A tryptophan, with its broad indole ring, lies among the helices that form this binding site on a DUF892 family protein from Acinetobacter. Around it are aliphatic side chains, small polar groups and several carboxylates. The binder set against this surface is a three-helix miniprotein of 72 residues.

The target sequence is: MNAKVQIQLSEQLIPFYSVADIISAYSLASESAIQLRTLTNQISKATVFVKAYAEENKVDSTIFAELENLIVISHQLANSQADTYGLELKRHKQEPDDQYNAGDLHDAYSLAYENTSWLQTMFYQIKDEAEIVKDAVKQNIHSAVFGGLDNLIHIAAYLADNHSNTFDVEREKYEAAWEVSKND

The starting binder sequence is: SRRRDILRERQVMAAVEAVIEIIRKYSPEEGKEKLRGFIERFESLAKASKDPREREFYESLVARLKEILASM

Backbone model:
Amino acid sequence: MNAKVQIQLSEQLIPFYSVADIISAYSLASESAIQLRTLTNQISKATVFVKAYAEENKVDSTIFAELENLIVISHQLANSQADTYGLELKRHKQEPDDQYNAGDLHDAYSLAYENTSWLQTMFYQIKDEAEIVKDAVKQNIHSAVFGGLDNLIHIAAYLADNHSNTFDVEREKYEAAWEVSKND
Amino acid sequence: SRRRDILRERQVMAAVEAVIEIIRKYSPEEGKEKLRGFIERFESLAKASKDPREREFYESLVARLKEILASM
């Protein structure tokens, strides 16, 4: 048996990554989650404004309940994601492994992809519900009152989609690298 | 991985917690009706999802909410 050949094959089987690579992944995920959480807060404030305007114009404000509930759920999801990424960053910074593999990066980017995709879906639910409310109150309120709300929902959905696509590209890259390392 | 499964479950539970906080603001009868509405909405999203991971998220969420409904 040729020991030199076995050593070289072993060294070539698993690509290694640094703690810096893991921190970069979770930092990007954290920034994305915090940005989207901020937007859920802005959407909430814009909804309160439109609701107050509707109340002054003889609209039963319970028509806003479903929209407000979706915003609450979306905020809680974004907040939980930001907290999760913060804990992962702290863990890796305080107790770094000597080496990381493609599976570790795949895990990080997969989580980020999935979480931003779920928020994107929620922003589309919020958009659809806002349209239902707008149509239901159109006899009392000019649609221009919803302009700020509509813009914020559009921005949030757009950014969630952009982040989701970025994470999906990275996820696929490391999925391929991980599959290669397992088959060697 | 096991770690990733744990982190995924946190997201399901975050959504469950948000729904619980919402329905607590209603009378028990109204809260029950709102909970049924959330279950129907998330079931619809699960059926519409083409991504298996997104579908699993909504299915897990629905399963948890149904357990809560049954306890009410």
């Amino acid at each position: 048996m040729n020991a030199k050949v076995q050593i070289q094959l072993s060294e070539q089987l698993i690509p290694f990554y640094s703690v810096a690579d893991i921190i970069s992944a979770y930092s990007l995920a954290s920034e994305s989650a915090i940005q989207l959480r901020t937007l859920t807060n802005q959407i909430s404030k814009a909804t309160v404004f439109v609701k107050a305007y509707a109340e002054e114009n003889k609209v039963d404000s319970t028509i806003f309940a479903e929209l407000e509930n979706l915003i609450v759920i979306s905020h809680q999801l974004a907040n939980s994601q930001a907290d999760t990424y913060g804990l992962e960053l702290k863990r890796h910074k305080q107790e770094p492994d000597d080496q990381y593999n493609a599976g570790d990066l795949h895990d990080a980017y997969s989580l980020a992809y999935e979480n931003t995709s779920w928020l994107q879906t929620m922003f589309y639910q919020i958009k659809d519900e806002a349209e239902i409310v707008k149509d239901a109150v159109k006899q009392n309120i000019h649609s221009a009152v919803f302009g700020g709300l509509d813009n914020l929902i559009h921005i949030a959905a757009y950014l969630a989609d952009n982040h989701s696509n970025t994470f999906d590209v990275e996820r696929e890259k490391y999925e391929a690298a991980w599959e290669v390392s397992k088959n060697d | 991985s096991r770690r990733r499964d744990i982190l995924r479950e946190r997201q399901v539970m975050a959504a469950v917690e948000a729904v619980i906080e919402i329905i607590r603001k209603y009378s028990p009868e109204e809260g029950k009706e709102k909970l049924r509405g959330f279950i129907e909405r998330f079931e619809s999203l699960a059926k519409a999802s083409k991504d298996p991971r997104e579908r699993e998220f909504y299915e897990s969420l629905v399963a948890r909410l149904k357990e809560i409904l049954a306890s009410m």

All structures and binding changes described here are computed predictions, not experimental observations.

In the starting model, binder helix 1 runs from target D107, past the tryptophan, W118, to target I73. Helix 2 faces target E66, I73 and Q125, and helix 3 meets target E114, W118 and T121. Each variant is made from, and compared with, the best design so far, called the template. Replacements are always in the binder.

The first variant carries R8M, replacing a helix 1 arginine that forms a salt bridge with target E114. The computed verdict is detrimental, and the starting design remains the template. The variant cannot be placed reliably on the target, so the methionine's contacts are unknown. Loss of the charge pair is a plausible cause.

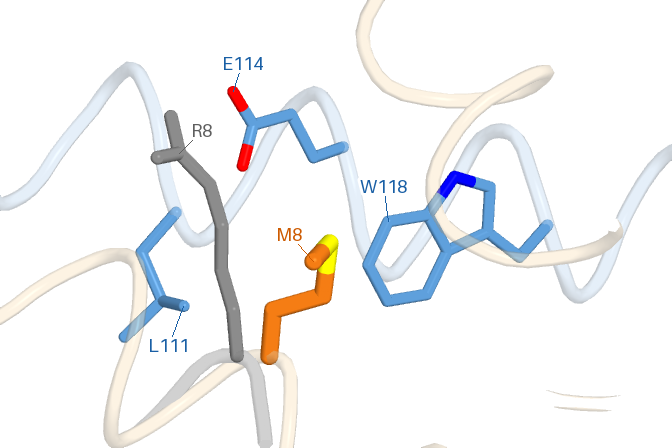
The R8M site, with the old side chain in gray, the new one in orange, and target L111, E114 and W118 in blue. Only one of the repeated predictions is pictured each time, with dashes for its possible hydrogen bonds; the discussion ignores those that don't recur across predictions.

The next variant combines R8M with L7Y and F38L. Binder L7, in helix 1, lies against target T84, E88 and L111, while binder F38, in helix 2, touches target N69 and I73. The combination is a large predicted gain for binding and becomes the template. Y7 keeps the leucine's contacts and adds a hydrogen bond to target E88, M8 rests on target W118, and L38 retains target I73. Binder R4 gives up hydrogen bonds to target H106 and S110 but now reaches L111 and pairs with E114. That pairing may make up for the missing R8, although no single replacement can be credited with the gain.

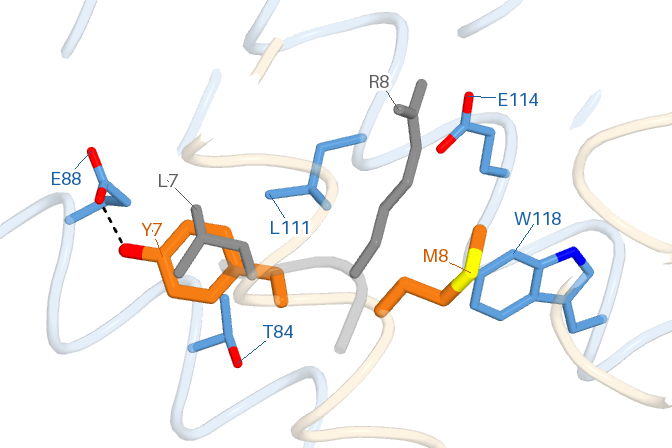
L7Y and R8M beside target T84, E88, L111, E114 and W118.

L45F enlarges a helix 2 leucine that sits against target T121 and Q125. This binder is predicted to be looser than the template and is set aside. The phenylalanine touches the same residues, and elsewhere binder R41 pairs with target E66 and binder Y58 bonds to the backbone of target W118. These contacts do not explain the loss, though the ring may be too bulky here.

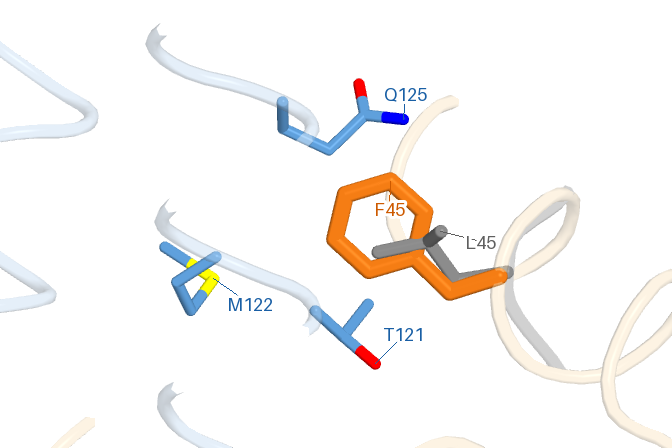
L45F with target T121, M122 and Q125.

E17P replaces a helix 1 glutamate that only grazes target Q76. Modelled binding strength is far lower than for the template. The proline makes no lasting target contact, and although some contacts form elsewhere, binder Q11 loses its hydrogen bond to target S80 and binder A18 leaves target I73. Proline lacks the amide hydrogen needed within a helix, so it probably distorts this long contact surface.

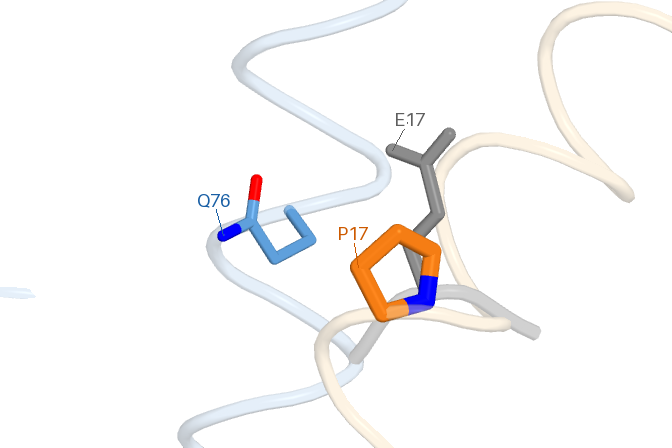
E17P near target Q76.

R3K and F57H are tried together. Binder R3, in helix 1, pairs with target E88 close to the like charge of R91, and binder F57, in helix 3, lies on target W118. For this binder, the pair is predicted to hinder binding severely. The binder adopts a different pose, with K3 disengaged and H57 against target G147 and N151, hydrogen-bonding to the latter. A more polar ring at the tryptophan, loss of the salt bridge, or both may undermine the original arrangement.

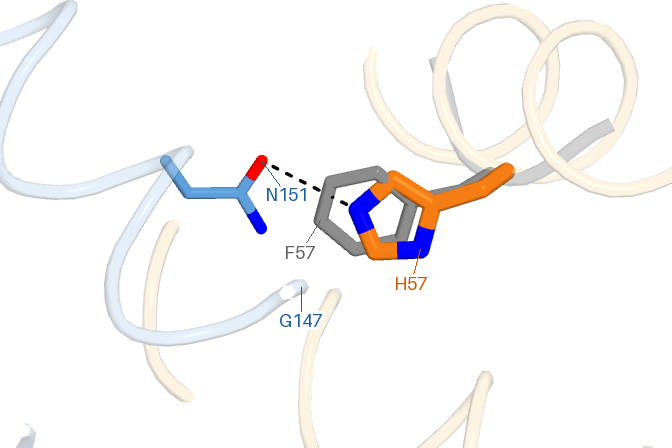
F57H with target G147 and N151, the old binder laid onto the new pose.

G37K in helix 2 and V62A in helix 3 change positions that have no steady hold on the target. Checked in silico, the variant looks like an upgrade, and both replacements pass into the template. K37 lies along target E66 and forms a salt bridge with it, while A62 remains out of contact. Binder F57 gains target L77, binder R41 settles against target Q125, and binder Y58 bonds to the target W118 backbone, though binder F42 leaves target I73. The new charge pair is an appealing explanation, but replacing glycine may also steady the helix, and V62A may contribute indirectly.

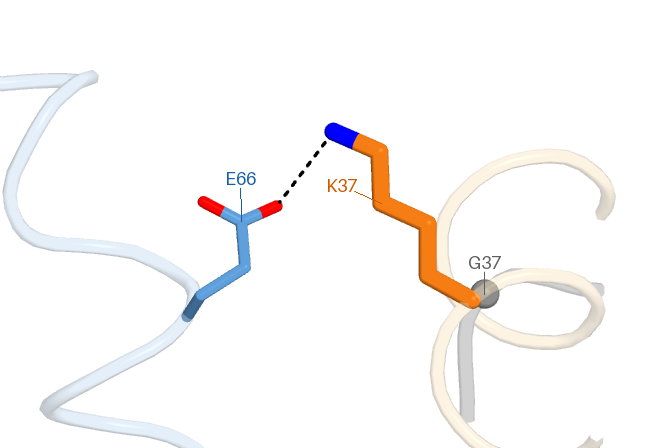
G37K with target E66.

Q11S and V19M both fall in helix 1. The glutamine hydrogen-bonds to target S80 and touches W118, and the valine meets target I73. The prediction rates this variant as detrimental. S11 only brushes its target neighbours, while M19 still reaches I73. Binder A15 gains target L77, but binder A18 loses target I73. Serine is probably too short to do the glutamine's work, although the larger methionine may share the blame.

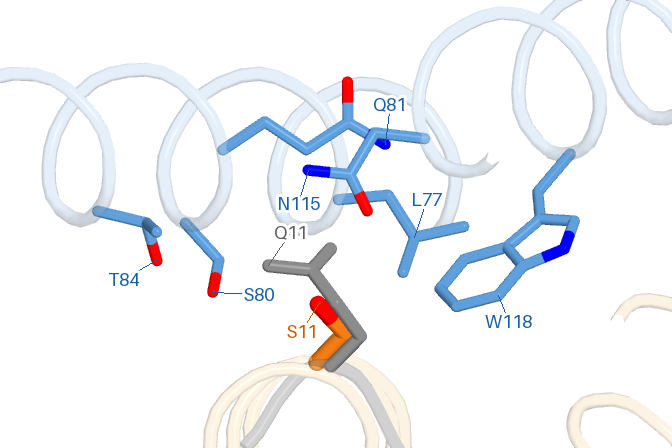
Q11S among target L77, S80, Q81, T84, N115 and W118.

Another helix 1 variant carries R4F, R10G and I22M. Binder R4 pairs with target D107 and E114 while lying across S110 and L111, binder R10 hydrogen-bonds to target T84, and binder I22 touches target N69, V72 and I73. The set is a large predicted loss for binding. No dependable pose emerges, so new contacts cannot be assigned. Removing a cation from between acidic residues and putting glycine into a helix are both plausible costs.

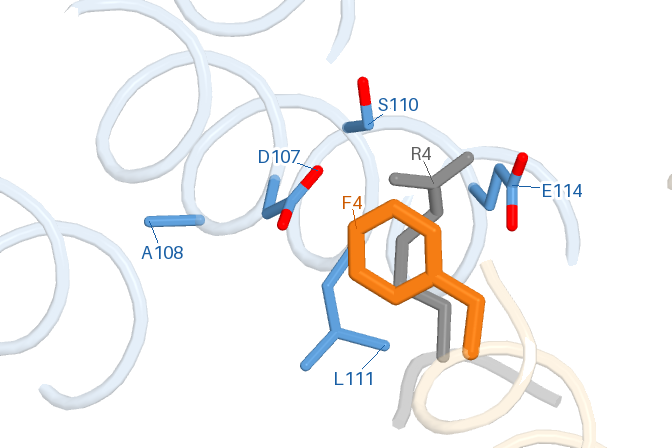
R4F with target D107, A108, S110, L111 and E114.

L45V shortens the helix 2 leucine that contacts target T121 and Q125. The binder is predicted to be tighter than the template and takes its place. V45 touches only target Q125, and binder A15 now meets target L77. Since phenylalanine fares worse than leucine here and valine better, a smaller side chain may let the helices seat more comfortably.

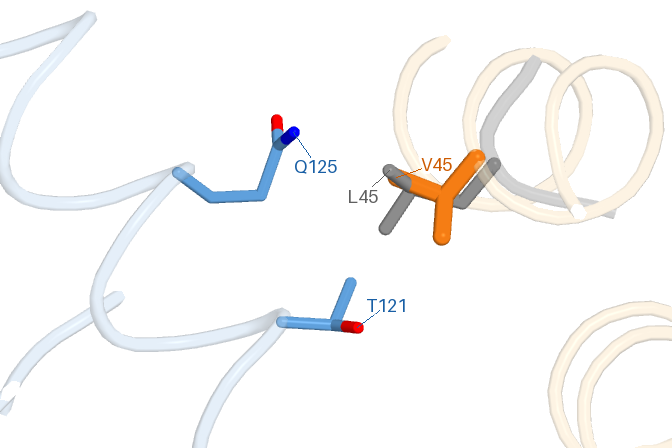
L45V with target T121 and Q125.

R53H and Y58D alter helix 3. The arginine forms a salt bridge with target E114, and the tyrosine lies against target W118, T121 and M122 while hydrogen-bonding to the W118 backbone. Computed binding strength falls far below that of the template. H53 still touches target E114 but without the salt bridge, and D58 has no stable partner. Both a charge pair and an aromatic contact surface disappear, and either could account for the result.

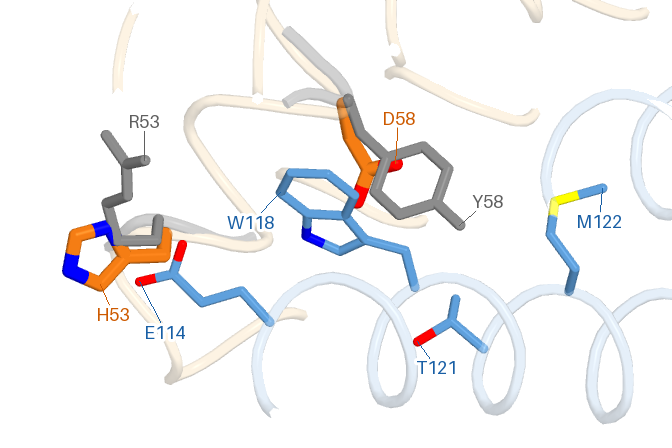
R53H and Y58D with target E114, W118, T121 and M122.

Y26F and Y58R replace a loop tyrosine that skims target A65 and N69 and the helix 3 tyrosine seated at target W118, T121 and M122. Together they are expected to hinder binding greatly. F26 makes no steady contact, and R58 keeps the backbone hydrogen bond without the ring's packing. Binder K37 also loses its salt bridge to target E66. The missing packing is a likely cause, though this pair cannot isolate it.

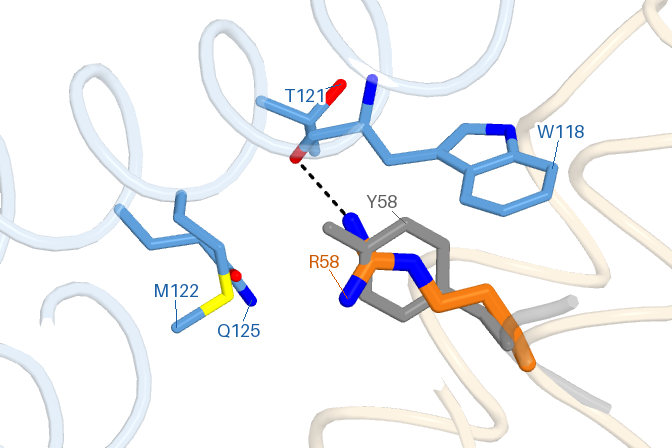
Y58R with target W118, T121, M122 and Q125.

R3Q, R4L and Y58A replace the helix 1 arginines that pair with target E88, D107 and E114, along with the tyrosine beside target W118. In silico, this looks like a steep downgrade. Q3 and A58 lose hold of the target, and L4 keeps only target L111. The variant probably suffers from giving up both charge complementarity and nonpolar contact, in unknown proportions.

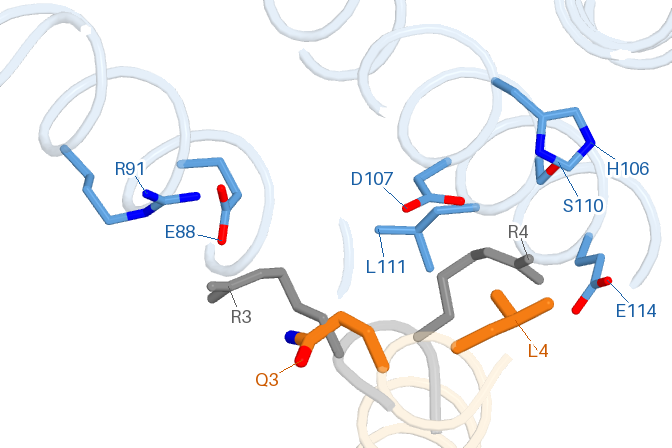
R4L and R3Q with target E88, R91, D107, L111 and E114 among the residues drawn.

Y58R is then made alone, at the tyrosine that contacts target W118, T121 and M122. The computed verdict is strongly detrimental. Arginine again bonds to the target W118 backbone without reproducing the packing, and binder Q11 and A15 draw away from target S80 and L77, respectively. This replacement is thus sufficient for a large loss, which suggests that the hydrogen bond cannot stand in for the ring.

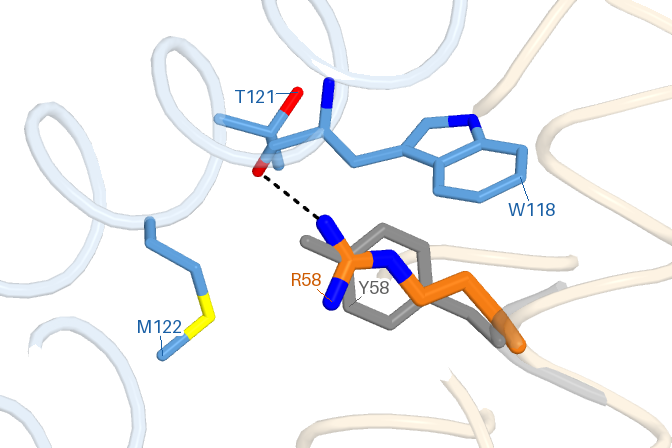
Y58R with target W118, T121 and M122.

R4K, Q11T and K37Y come together. In the template, R4 bridges target D107 and E114, Q11 contacts target S80, Q81 and W118, and K37 pairs with target E66. The set is a heavy loss for modelled binding. K4 keeps target E114 and hydrogen-bonds to S110 but lacks the D107 bridge, and T11 scarcely reaches target L77 and S80. Y37 rests on target E66 and bonds to E129, without a charge pair. Weakened polar contacts at several sites probably add up.

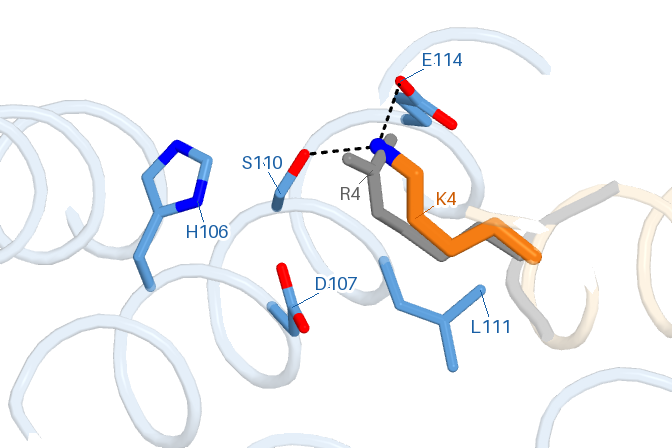
R4K with target H106, D107, S110, L111 and E114.

K34D and L38A in helix 2 are joined by E54D in helix 3. The lysine pairs with target E66, the leucine touches target I73, and the glutamate lies on target W118 and bonds to T121. The binder is predicted to be much looser than the template. D34 merely grazes target N69 and A38 is out of contact, while D54 stays on target W118 and hydrogen-bonds to it and to S117. Charge reversal near target E66 and lost cover for I73 may outweigh those new bonds.

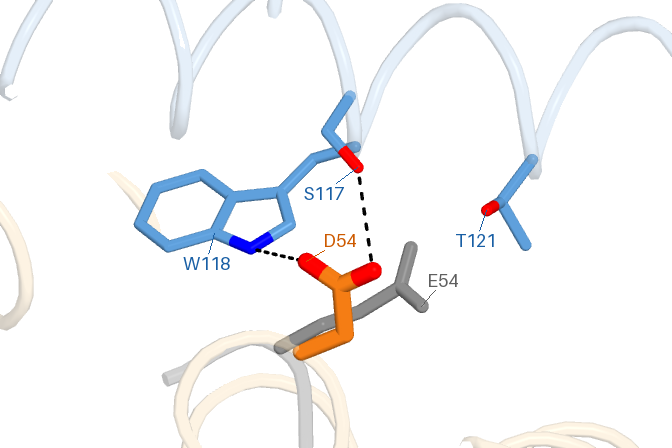
E54D with target S117, W118 and T121.

A15Y and F42T change a helix 1 alanine facing target L77 and a helix 2 phenylalanine touching target M122. Predicted binding strength is much lower than for the template. Y15 reaches target I73, L77 and M122, but T42 loses contact and the pose shifts, loosening the packing of binder Q11, A14 and K37. The tyrosine may act as a wedge, or removal of the phenylalanine may leave a gap.

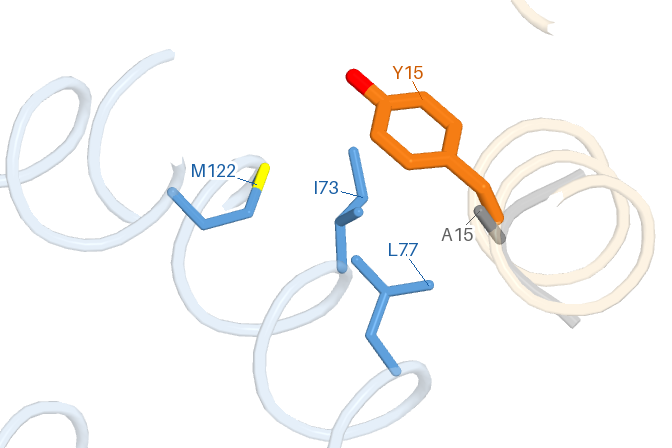
A15Y with target I73, L77 and M122.

E43S, Y58F and S71A change the tyrosine at target W118 and two positions, in helices 2 and 3, with no steady target contact. The combination is predicted to hinder binding. S43 and A71 remain off the interface, while F58 keeps target T121 and M122 but loses both the hydrogen bond and the packing at W118. The loss is milder than with Y58R, consistent with a useful ring that its hydroxyl helps to position, though the other replacements may matter too.

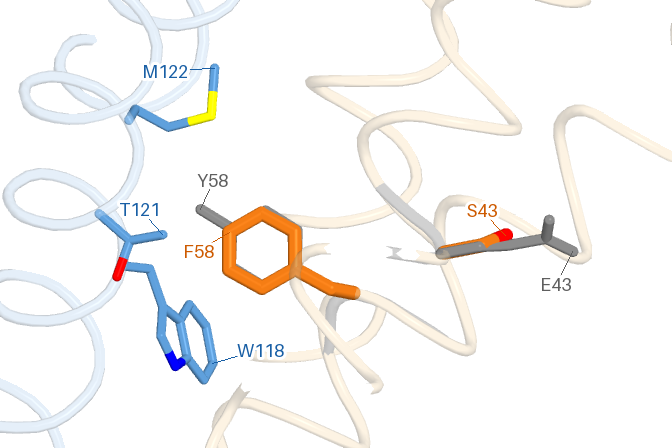
Y58F and E43S with target W118, T121 and M122.

R53E and F57I replace the helix 3 arginine paired with target E114 and the phenylalanine lying against target L77 and W118. By computation, the variant looks like a major downgrade. E53 puts a negative charge beside target E114, I57 retains only target W118, and binder R4 loses target D107 and L111. Repulsion and reduced nonpolar cover are both likely contributors.

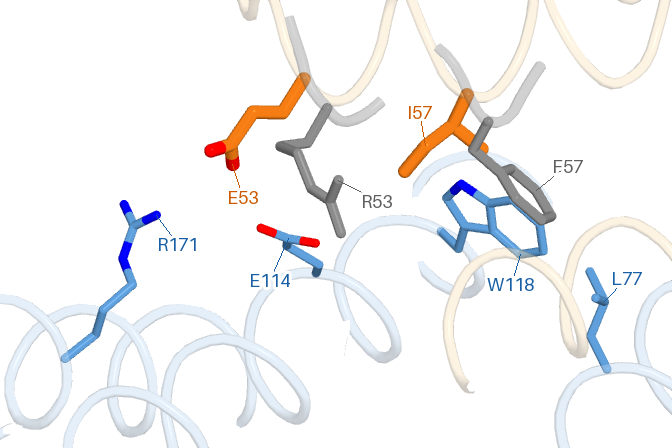
R53E and F57I with target L77, E114, W118 and R171.

The best design is the template established by L45V. It carries L7Y, R8M, G37K, F38L, L45V and V62A, has a confidently modelled interface, and is predicted to bind far better than the starting design.

Its sequence is: SRRRDIYMERQVMAAVEAVIEIIRKYSPEEGKEKLRKLIERFESVAKASKDPREREFYESLAARLKEILASM

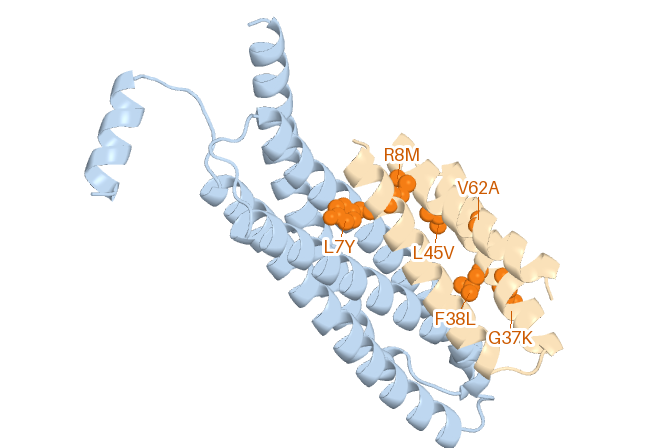
The whole final complex, with the target in pale blue, the binder in pale orange and the side chains that differ from the start as orange spheres.

The predictions favor a binder that surrounds target W118 and its neighbours with nonpolar surface, supplied here by M8, F57 and Y58. The evidence is clearest at binder position 58, where tyrosine offers both ring packing and a hydrogen bond to the target backbone, and every variant lacking it fares worse. Methionine at position 8 is favored only in company with Y7, which bonds to target E88, and L38. That leucine joins binder A18, V19 and I22 in covering target I73.

Around these patches, the predictions favor positive side chains facing the target's carboxylates: binder R3 at E88, R4 at D107 and E114, R53 at E114, and K34 and K37 at E66. They also favor a polar side chain with glutamine's reach at binder position 11 and compact residues at 15 and 45, although several of these preferences rest on combined replacements. They disfavor proline within helix 1, acidic residues facing target E66 or E114, added bulk where the helices approach closely, and removal of a salt bridge that no neighbour takes over.